Designing a nanobody against a YafQ family toxin

The target is a type II toxin-antitoxin system YafQ family toxin from Weissella: MYEIKFSKRFLKDIDNLQFDFNLSQQEIRMAKNEIFDAVDMLAENGTLPAEYFDHELKERPWVGFNEFHVFSDLLVVYFRIDAKQRIRMVRIRNHSNLRQGEE

The starting binder is this nanobody, numbered sequentially along its chain: EVQLVESGGGLVQPGGSLRLSCAASGYTFSSLIMGWYRQAPGKGREFVAAIDITGRPAYADSVKGRFTISRDNSKNTVYLQMNSLRAEDTAVYYCAAWRGIDEAHRYWGQGTQVTVSS

Folding the sequences together gives this model.
């Protein structure tokens, strides 16, 4: 079972979903539910089902971080330290937002 | 409402190949994750492959290296190239489309039968 830590920036990204994504209020509620359901699976299993497209990021500044989908254009970035069984939730982004870990 | 129509199923010998297609209508195809699930008789529906809006694929372990998913946004179509088919690949294959991971909000086709038999 993994210990989950939430960065301050991740929590801010949660609070700003309505400004950062073109989602309805219902879709925002669904996204929040699905994000935390995925976090629970990571805590419990250390992995996600394949449908999440969980993968390691290979480009700066995100080398060594992972990301997965919750919506088709809503991505969750996290970092894992398997030796400590710890996962840190880092960011929520879309494919075009911010400096890319994957251009 | 999204409508999904699968094609390309059939009977094939072990080691053979088939290519499934799924045509989508009624929504912006380029904004959807597209995927394939399958269901063998007496079993639950299981994930096979999916492809995100950027073209990144994901596969079930049982099909990695044998199946290839691709999409053509200009034709609103997703494809599943199935190579090195085995008897255990026998199932009804369903096209699926979604924006959110919640299964309750996925769109499904009616399915196409794939039978791998001598």
């Amino acid at each position: 079972m993994y210990e989950i830590k939430f960065s301050k920036r991740f929590l801010k990204d949660i609070d700003n979903l309505q400004f950062d994504f073109n989602l309805s209020q219902q879709e925002i509620r669904m996204a929040k539910n699905e994000i935390f359901d995925a976090v629970d699976m990571l805590a419990e299993n250390g992995t996600l089902p394949a449908e999440y497209f969980d993968h390691e990021l290979k480009e700066r500044p995100w080398v060594g971080f992972n990301e997965f989908h919750v919506f088709s254009d809503l991505l969750v970035v996290y970092f894992r330290i398997d030796a400590k069984q710890r996962i840190r939730m880092v960011r929520i982004r879309n494919h075009s937002n911010l400096r890319q870990g994957e251009e | 409402e999204v409508q999904l129509v699968e094609s390309g199923g059939g009977l094939v010998q072990p080691g053979g190949s088939l290519r499934l297609s799924c045509a989508a209508s009624g929504y912006t195809f380029s904004s959807l994750i597209m995927g394939w699930y399958r269901q063998a008789p007496g079993k639950g529906r299981e994930f096979v492959a999916a492809i995100d809006i950027t073209g990144r694929p994901a596969y079930a372990d049982s099909v990695k290296g044998r199946f290839t998913i691709s999409r053509d946004n200009s034709k609103n179509t997703v494809y599943l190239q199935m190579n090195s088919l085995r008897a255990e690949d026998t199932a009804v294959y369903y096209c699926a489309a979604w924006r959110g991971i919640d299964e309750a909000h996925r769109y499904w086709g009616q399915g196409t039968q794939v039978t791998v038999s001598s």

All structures and binding effects here are computed, and only experiments could confirm them.

1. What happens when the binder takes three mutations: isoleucine 53 to leucine and arginine 56 to tryptophan in CDR2, and isoleucine 101 to valine in CDR3? Result: predicted affinity decreases sharply. Originally Ile53 rests against target Ser72, Asp73 and His95, and Arg56 hydrogen-bonds to target His55. Ile101 lies against target Glu34, Glu51 and Tyr52, with a backbone hydrogen bond to target Val70. The mutant has no reliable placement on the toxin, and no single mutation can be blamed.

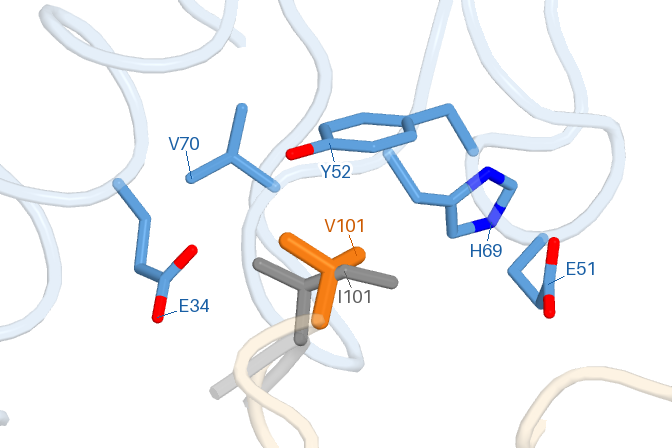
Isoleucine 101 to valine near target Glu34, Glu51, Tyr52 and Val70, with the old side chain gray, the new one orange and target residues blue. Dashes in these pictures mark polar contacts in a single prediction; the text goes by what most predictions agree on, which may be fewer bonds.

2. How does the starting design respond to alanine 50 to valine in CDR2, with aspartate 102 to threonine and arginine 106 to lysine in CDR3? Result: it becomes far inferior by the score. Binder Ala50 touches target Phe53, Asp102 sits near the like charge of target Glu34, and Arg106 has no steady partner. Removing a repulsion should help, but valine may crowd the phenylalanine. The modelled complex is too uncertain to tell.

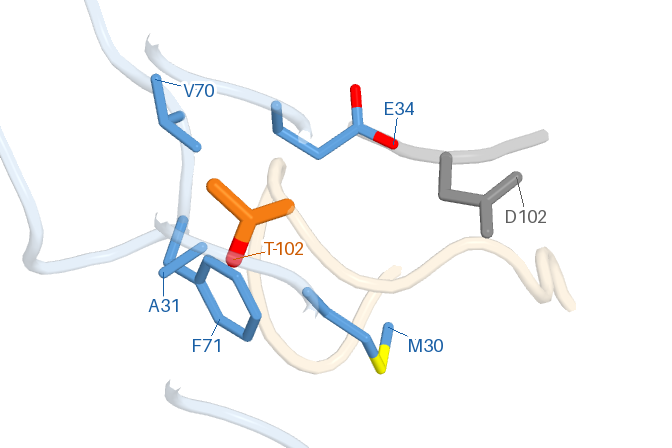
Aspartate 102 to threonine, overlaid on the earlier pose, near target Met30 and Glu34.

3. What follows from threonine 54 to tyrosine and tyrosine 59 to glycine in CDR2, plus arginine 99 to serine in CDR3? Result: a large decrease in predicted affinity. Binder Thr54 originally meets target His95, Tyr59 only grazes target Ala50, and Arg99 forms a salt bridge with target Glu27. Serine cannot supply that charge, which is one plausible cost, though the mutant yields no dependable structure to check.

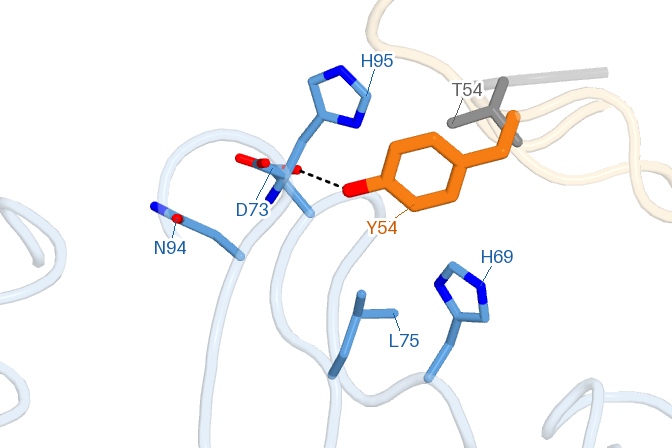
Threonine 54 to tyrosine near target His69, Asp73 and His95.

4. Suppose the mutations are aspartate 52 to serine in CDR2, with glycine 100 to threonine and aspartate 102 to glycine in CDR3? Result: this design is far inferior by the score. Binder Asp52 lies against target Phe53 and hydrogen-bonds to target His69, while Gly100 just brushes target Val70 and Phe71. The shorter serine may not reach the histidine, and a glycine at 102 may loosen the loop. Without a trustworthy pose, the three effects cannot be separated.

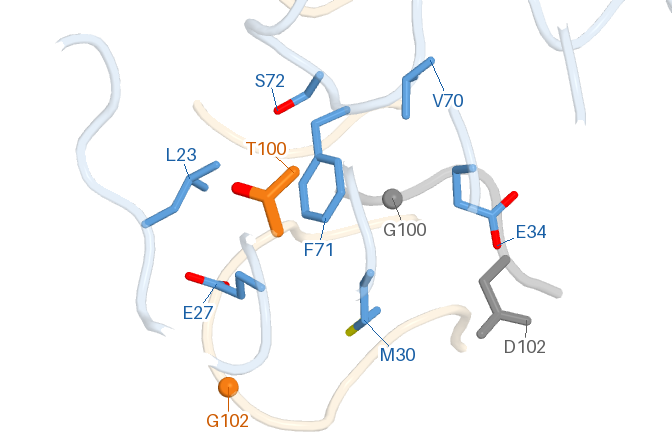
Glycine 100 to threonine and aspartate 102 to glycine, overlaid on the earlier pose, near target Met30, Glu34, Val70 and Phe71.

5. What does arginine 56 to asparagine, in CDR2, do alone? Result: predicted affinity decreases. The binder's long arginine both lies against target His55 and hydrogen-bonds to it, whereas asparagine makes only glancing contact with target His55 and Phe53. This position probably needs enough reach to cover the histidine.

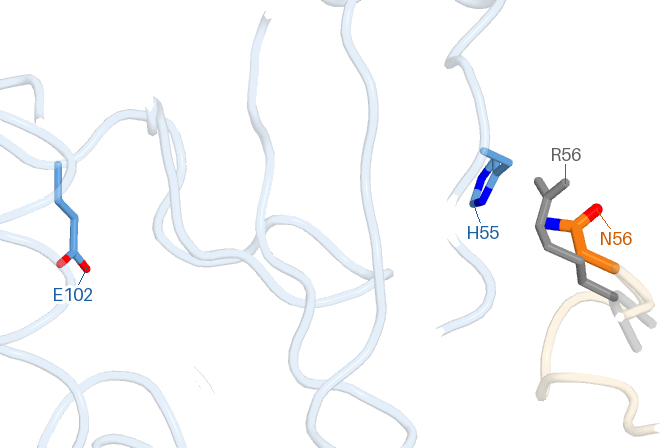
Arginine 56 to asparagine near target His55 and Glu102.

6. How about alanine 58 to isoleucine and tyrosine 59 to serine in CDR2, together with arginine 106 to alanine in CDR3? Result: the score places this design far below the start. Of the three original binder residues, only Ala58 presses on the toxin, at target Phe53. A bulky isoleucine may not fit there, but that is an inference, since the mutant cannot be placed with confidence.

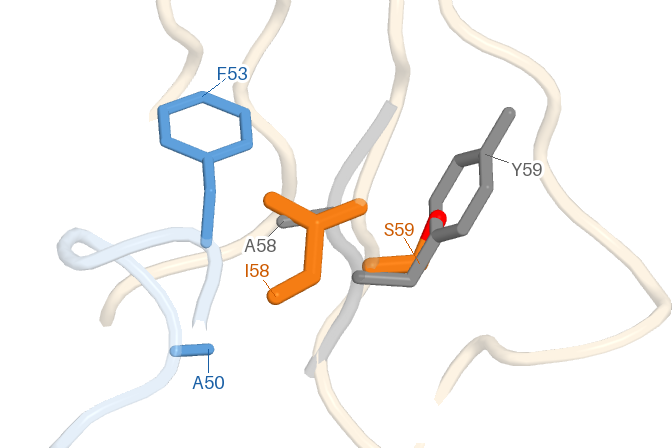
Alanine 58 to isoleucine and tyrosine 59 to serine, overlaid on the earlier pose, near target Ala50 and Phe53.

7. What is the effect of isoleucine 51 to proline in CDR2? Result: predicted affinity decreases steeply, and no convincing complex emerges. Binder Ile51 hardly meets target Phe53, so lost contact explains little. Proline restricts the backbone and lacks an amide hydrogen, so it may distort the stretch carrying the binder's Ala50, Asp52 and Ile53.

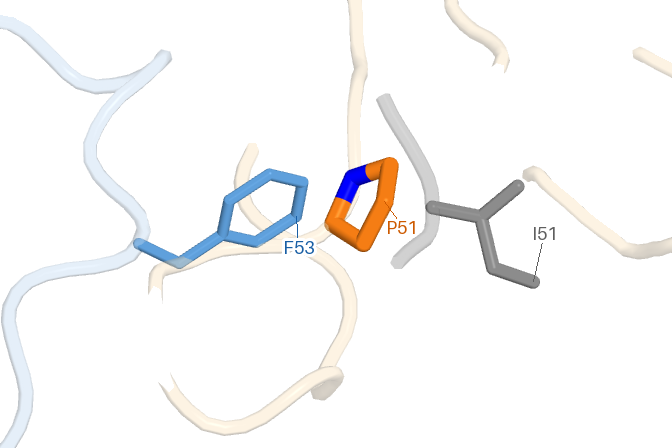
Isoleucine 51 to proline, overlaid on the earlier pose, near target Phe53.

8. Where do threonine 54 to valine in CDR2, and isoleucine 101 to valine and arginine 106 to leucine in CDR3, leave the binder? Result: far inferior by the score. Thr54 gives up its hydroxyl beside target His95, the side chain against target Glu34 and Tyr52 shortens, and a positive charge disappears. The mutant's position on the toxin is unresolved, so the contacts do not explain the loss.

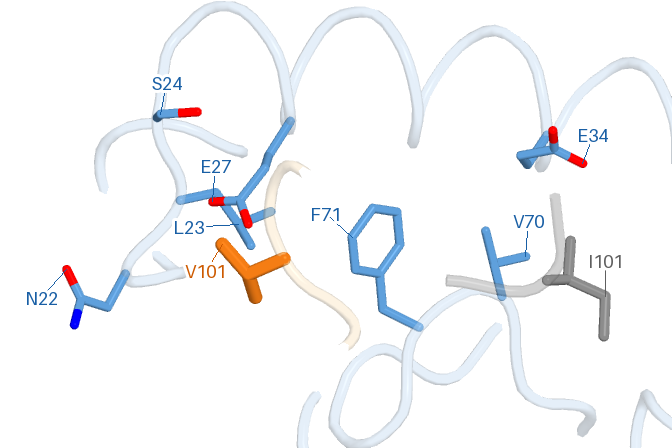
Isoleucine 101 to valine, overlaid on the earlier pose, near target Glu27, Glu34, Val70 and Phe71.

9. And if isoleucine 101 to valine comes with aspartate 52 to glycine in CDR2 and arginine 106 to phenylalanine in CDR3? Result: there is a large decrease in predicted affinity, with no reliable pose. Glycine removes the binder side chain that meets target Phe53 and His69. Both designs that replace Asp52 fare badly, although each carries other mutations that could be responsible.

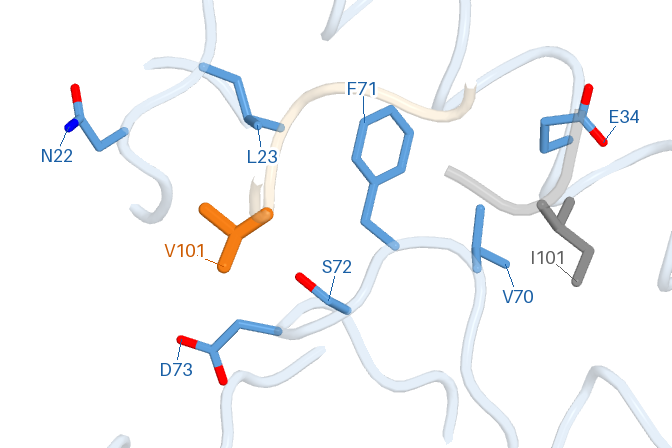
Isoleucine 101 to valine, overlaid on the earlier pose, near target Glu34, Val70, Phe71 and Ser72.

10. What comes of proline 57 to tyrosine in CDR2, with arginine 99 to serine and histidine 105 to isoleucine in CDR3? Result: by the score, the design is far inferior. In the starting binder, Pro57 skims target Phe53 and His105 leans on target Met30. The mutant has no credible pose. As in design 3, it lacks the arginine that pairs with target Glu27, which suggests, without proving, that this salt bridge matters.

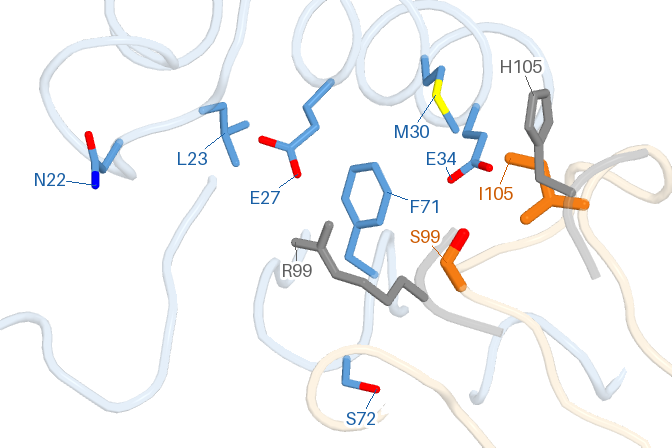
Arginine 99 to serine and histidine 105 to isoleucine near target Glu27, Met30 and Ser72.

11. How does isoleucine 53 to phenylalanine, in CDR2, fare by itself? Result: predicted affinity decreases greatly. The binder's isoleucine nestles against target Ser72, Asp73 and His95, while the phenylalanine version finds no dependable fit. Leucine here also belongs to a much poorer design, so isoleucine's particular branched shape may count for more than hydrophobicity.

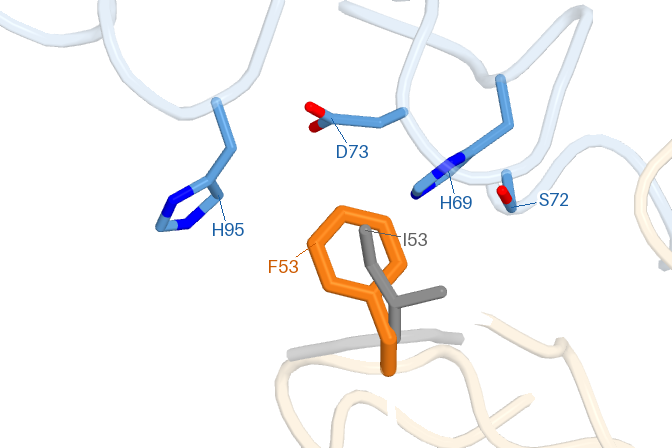
Isoleucine 53 to phenylalanine near target His69, Ser72, Asp73 and His95.

12. What does glycine 100 to threonine, in CDR3, do on its own? Result: predicted affinity increases, and this becomes the best design so far. Where glycine only brushes target Val70 and Phe71, threonine sits against target Met30 and Phe71 and hydrogen-bonds to target Glu34. With a methyl group and a hydroxyl, it seems to suit this partly greasy, partly acidic spot. The same mutation appears in design 4, so the loss there probably involves its companions.

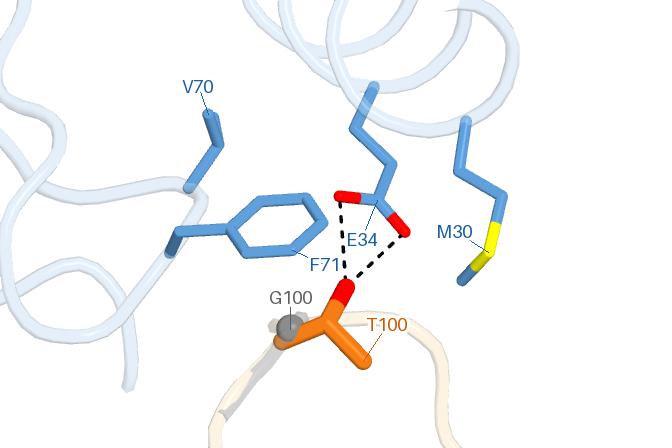
Glycine 100 to threonine near target Met30, Glu34, Val70 and Phe71.

13. With Thr100 in place, what about arginine 56 to tyrosine in CDR2, plus isoleucine 101 to valine and histidine 105 to tyrosine in CDR3? Result: the design is superior by the score, and all three mutations carry forward. Binder Tyr56 gives up the hydrogen bond to target His55 but still lies against it. Val101 loses target Glu51 while keeping Glu34, Tyr52 and the backbone bond to Val70, and binder Tyr105 takes over the contact with target Met30. The rings may cover their partners better, but the contacts do not clearly explain the gain. Valine 101, present in three poor designs, is evidently tolerated in this setting.

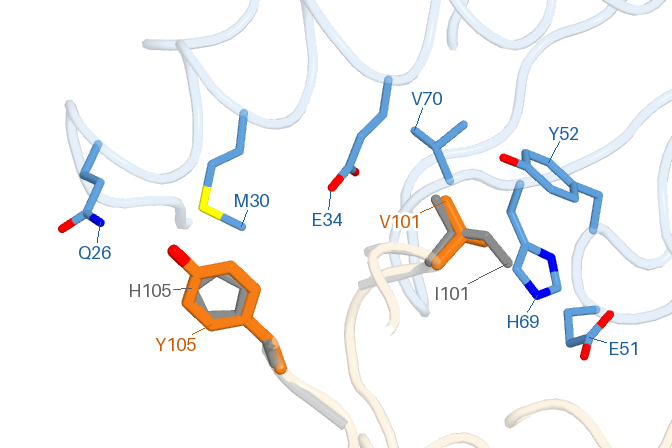
Isoleucine 101 to valine and histidine 105 to tyrosine near target Met30, Glu34, Tyr52 and Val70.

14. What happens on adding serine 31 to threonine and isoleucine 33 to glutamine in CDR1, and aspartate 102 to serine in CDR3? Result: predicted affinity increases, making this the best design so far. Binder Thr31 keeps the backbone hydrogen bond to target Ser72. Gln33 preserves isoleucine's contacts with target Phe53 and Ser72, and its amide also hydrogen-bonds to target His69. Position 102 trades a repulsion from target Glu34 for a backbone hydrogen bond to it. Nearby, binder Trp98 settles against target Phe53, and Arg99 gains a backbone bond to target Ser72. Better polar pairing is a likely reason, though the credit cannot be divided.

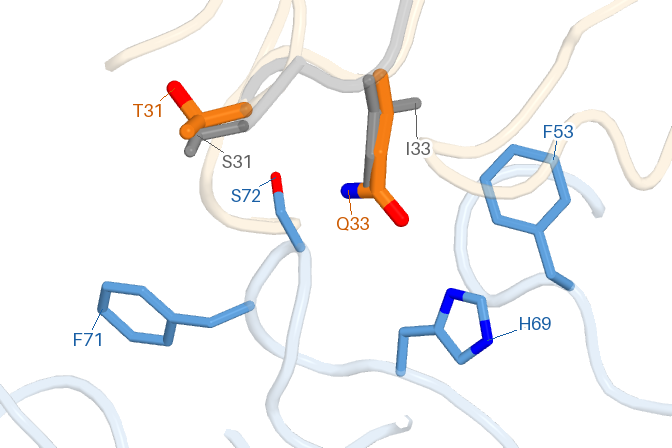
Isoleucine 33 to glutamine and serine 31 to threonine near target Phe53, His69 and Ser72.

15. How does that design respond to glutamine 33 to isoleucine in CDR1, tyrosine 56 to leucine in CDR2 and valine 101 to isoleucine in CDR3? Result: it becomes far inferior by the score, and the mutations are dropped. Binder Leu56 touches target Phe53 and His55, and Ile101 regains target Glu51, but Ile33 cannot hydrogen-bond to target His69. Binder Trp98 also loses target Phe53, Arg99 loses its added bond to target Ser72, and Thr100 loses a hydrogen bond to the backbone of target Val70. The extra hydrophobic contact apparently cannot make up for these losses.

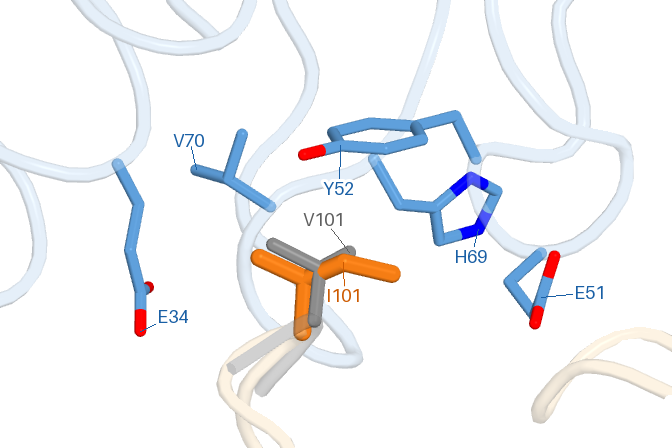
Valine 101 to isoleucine near target Glu34, Glu51, Tyr52 and Val70.

16. Starting again from design 14, what follows from threonine 31 to serine and glutamine 33 to isoleucine in CDR1, with tryptophan 98 to glycine in CDR3? Result: predicted affinity decreases sharply. Binder Ser31 holds the backbone bond to target Ser72, but the bond from position 33 to target His69 disappears, and glycine leaves nothing where tryptophan lay against target Glu51 and Phe53. The binder's framework Tyr37 also loses target Glu51, and Arg99 loses its added bond to target Ser72. A new hydrogen bond from binder Ser102 to target Glu34 does not compensate. Both designs that remove Gln33 suffer, though neither isolates it.

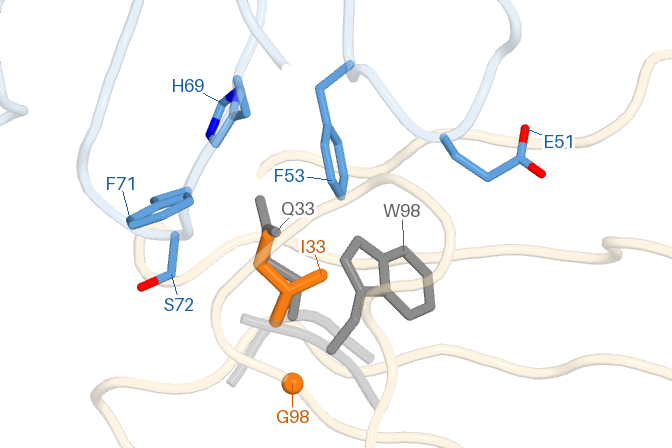
Glutamine 33 to isoleucine and tryptophan 98 to glycine near target Glu51, Phe53, His69 and Ser72.

Design 14 is the best overall, far superior to the start by the score and with a confidently modelled interface: EVQLVESGGGLVQPGGSLRLSCAASGYTFSTLQMGWYRQAPGKGREFVAAIDITGYPAYADSVKGRFTISRDNSKNTVYLQMNSLRAEDTAVYYCAAWRTVSEAYRYWGQGTQVTVSS

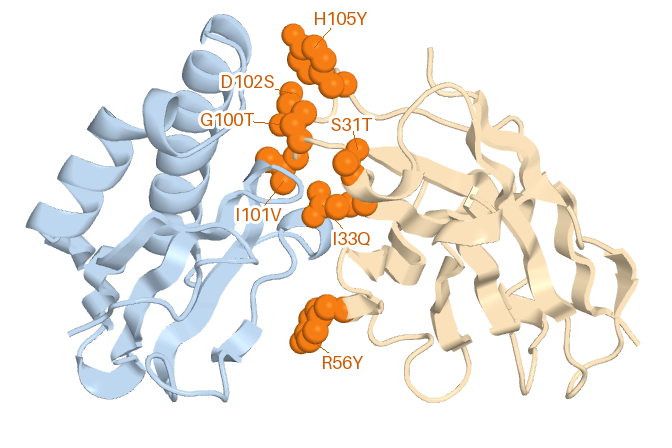
The final complex, with the target pale blue, the binder pale orange and side chains that differ from the start shown as orange spheres.

What does this target want from a binder? The predictions favor surrounding target Phe53 with small alanines at binder positions 50 and 58, alongside Asp52, Trp98 and a Gln33 that also hydrogen-bonds to target His69. They favor isoleucine at 53, against target Ser72, Asp73 and His95, and a side chain with reach, such as tyrosine, at 56 against target His55.

In CDR3, they favor threonine at 100, the only mutation shown to help by itself, followed by valine at 101 and neutral serine at 102 near target Glu34, and tyrosine at 105 against target Met30. Binder Arg99 pairs with target Glu27, and in the final model Arg106 and Tyr37 both engage target Glu51. Backbone hydrogen bonds tie binder positions 31 and 99 to target Ser72, and 101 to target Val70.

The clearest things to avoid are proline at 51, phenylalanine at 53 and asparagine at 56. Less certainly, because the mutations come in groups, the predictions disfavor extra bulk beside target Phe53 at binder positions 50 and 58, and the loss of the binder's Gln33, Asp52, Trp98 or Arg99.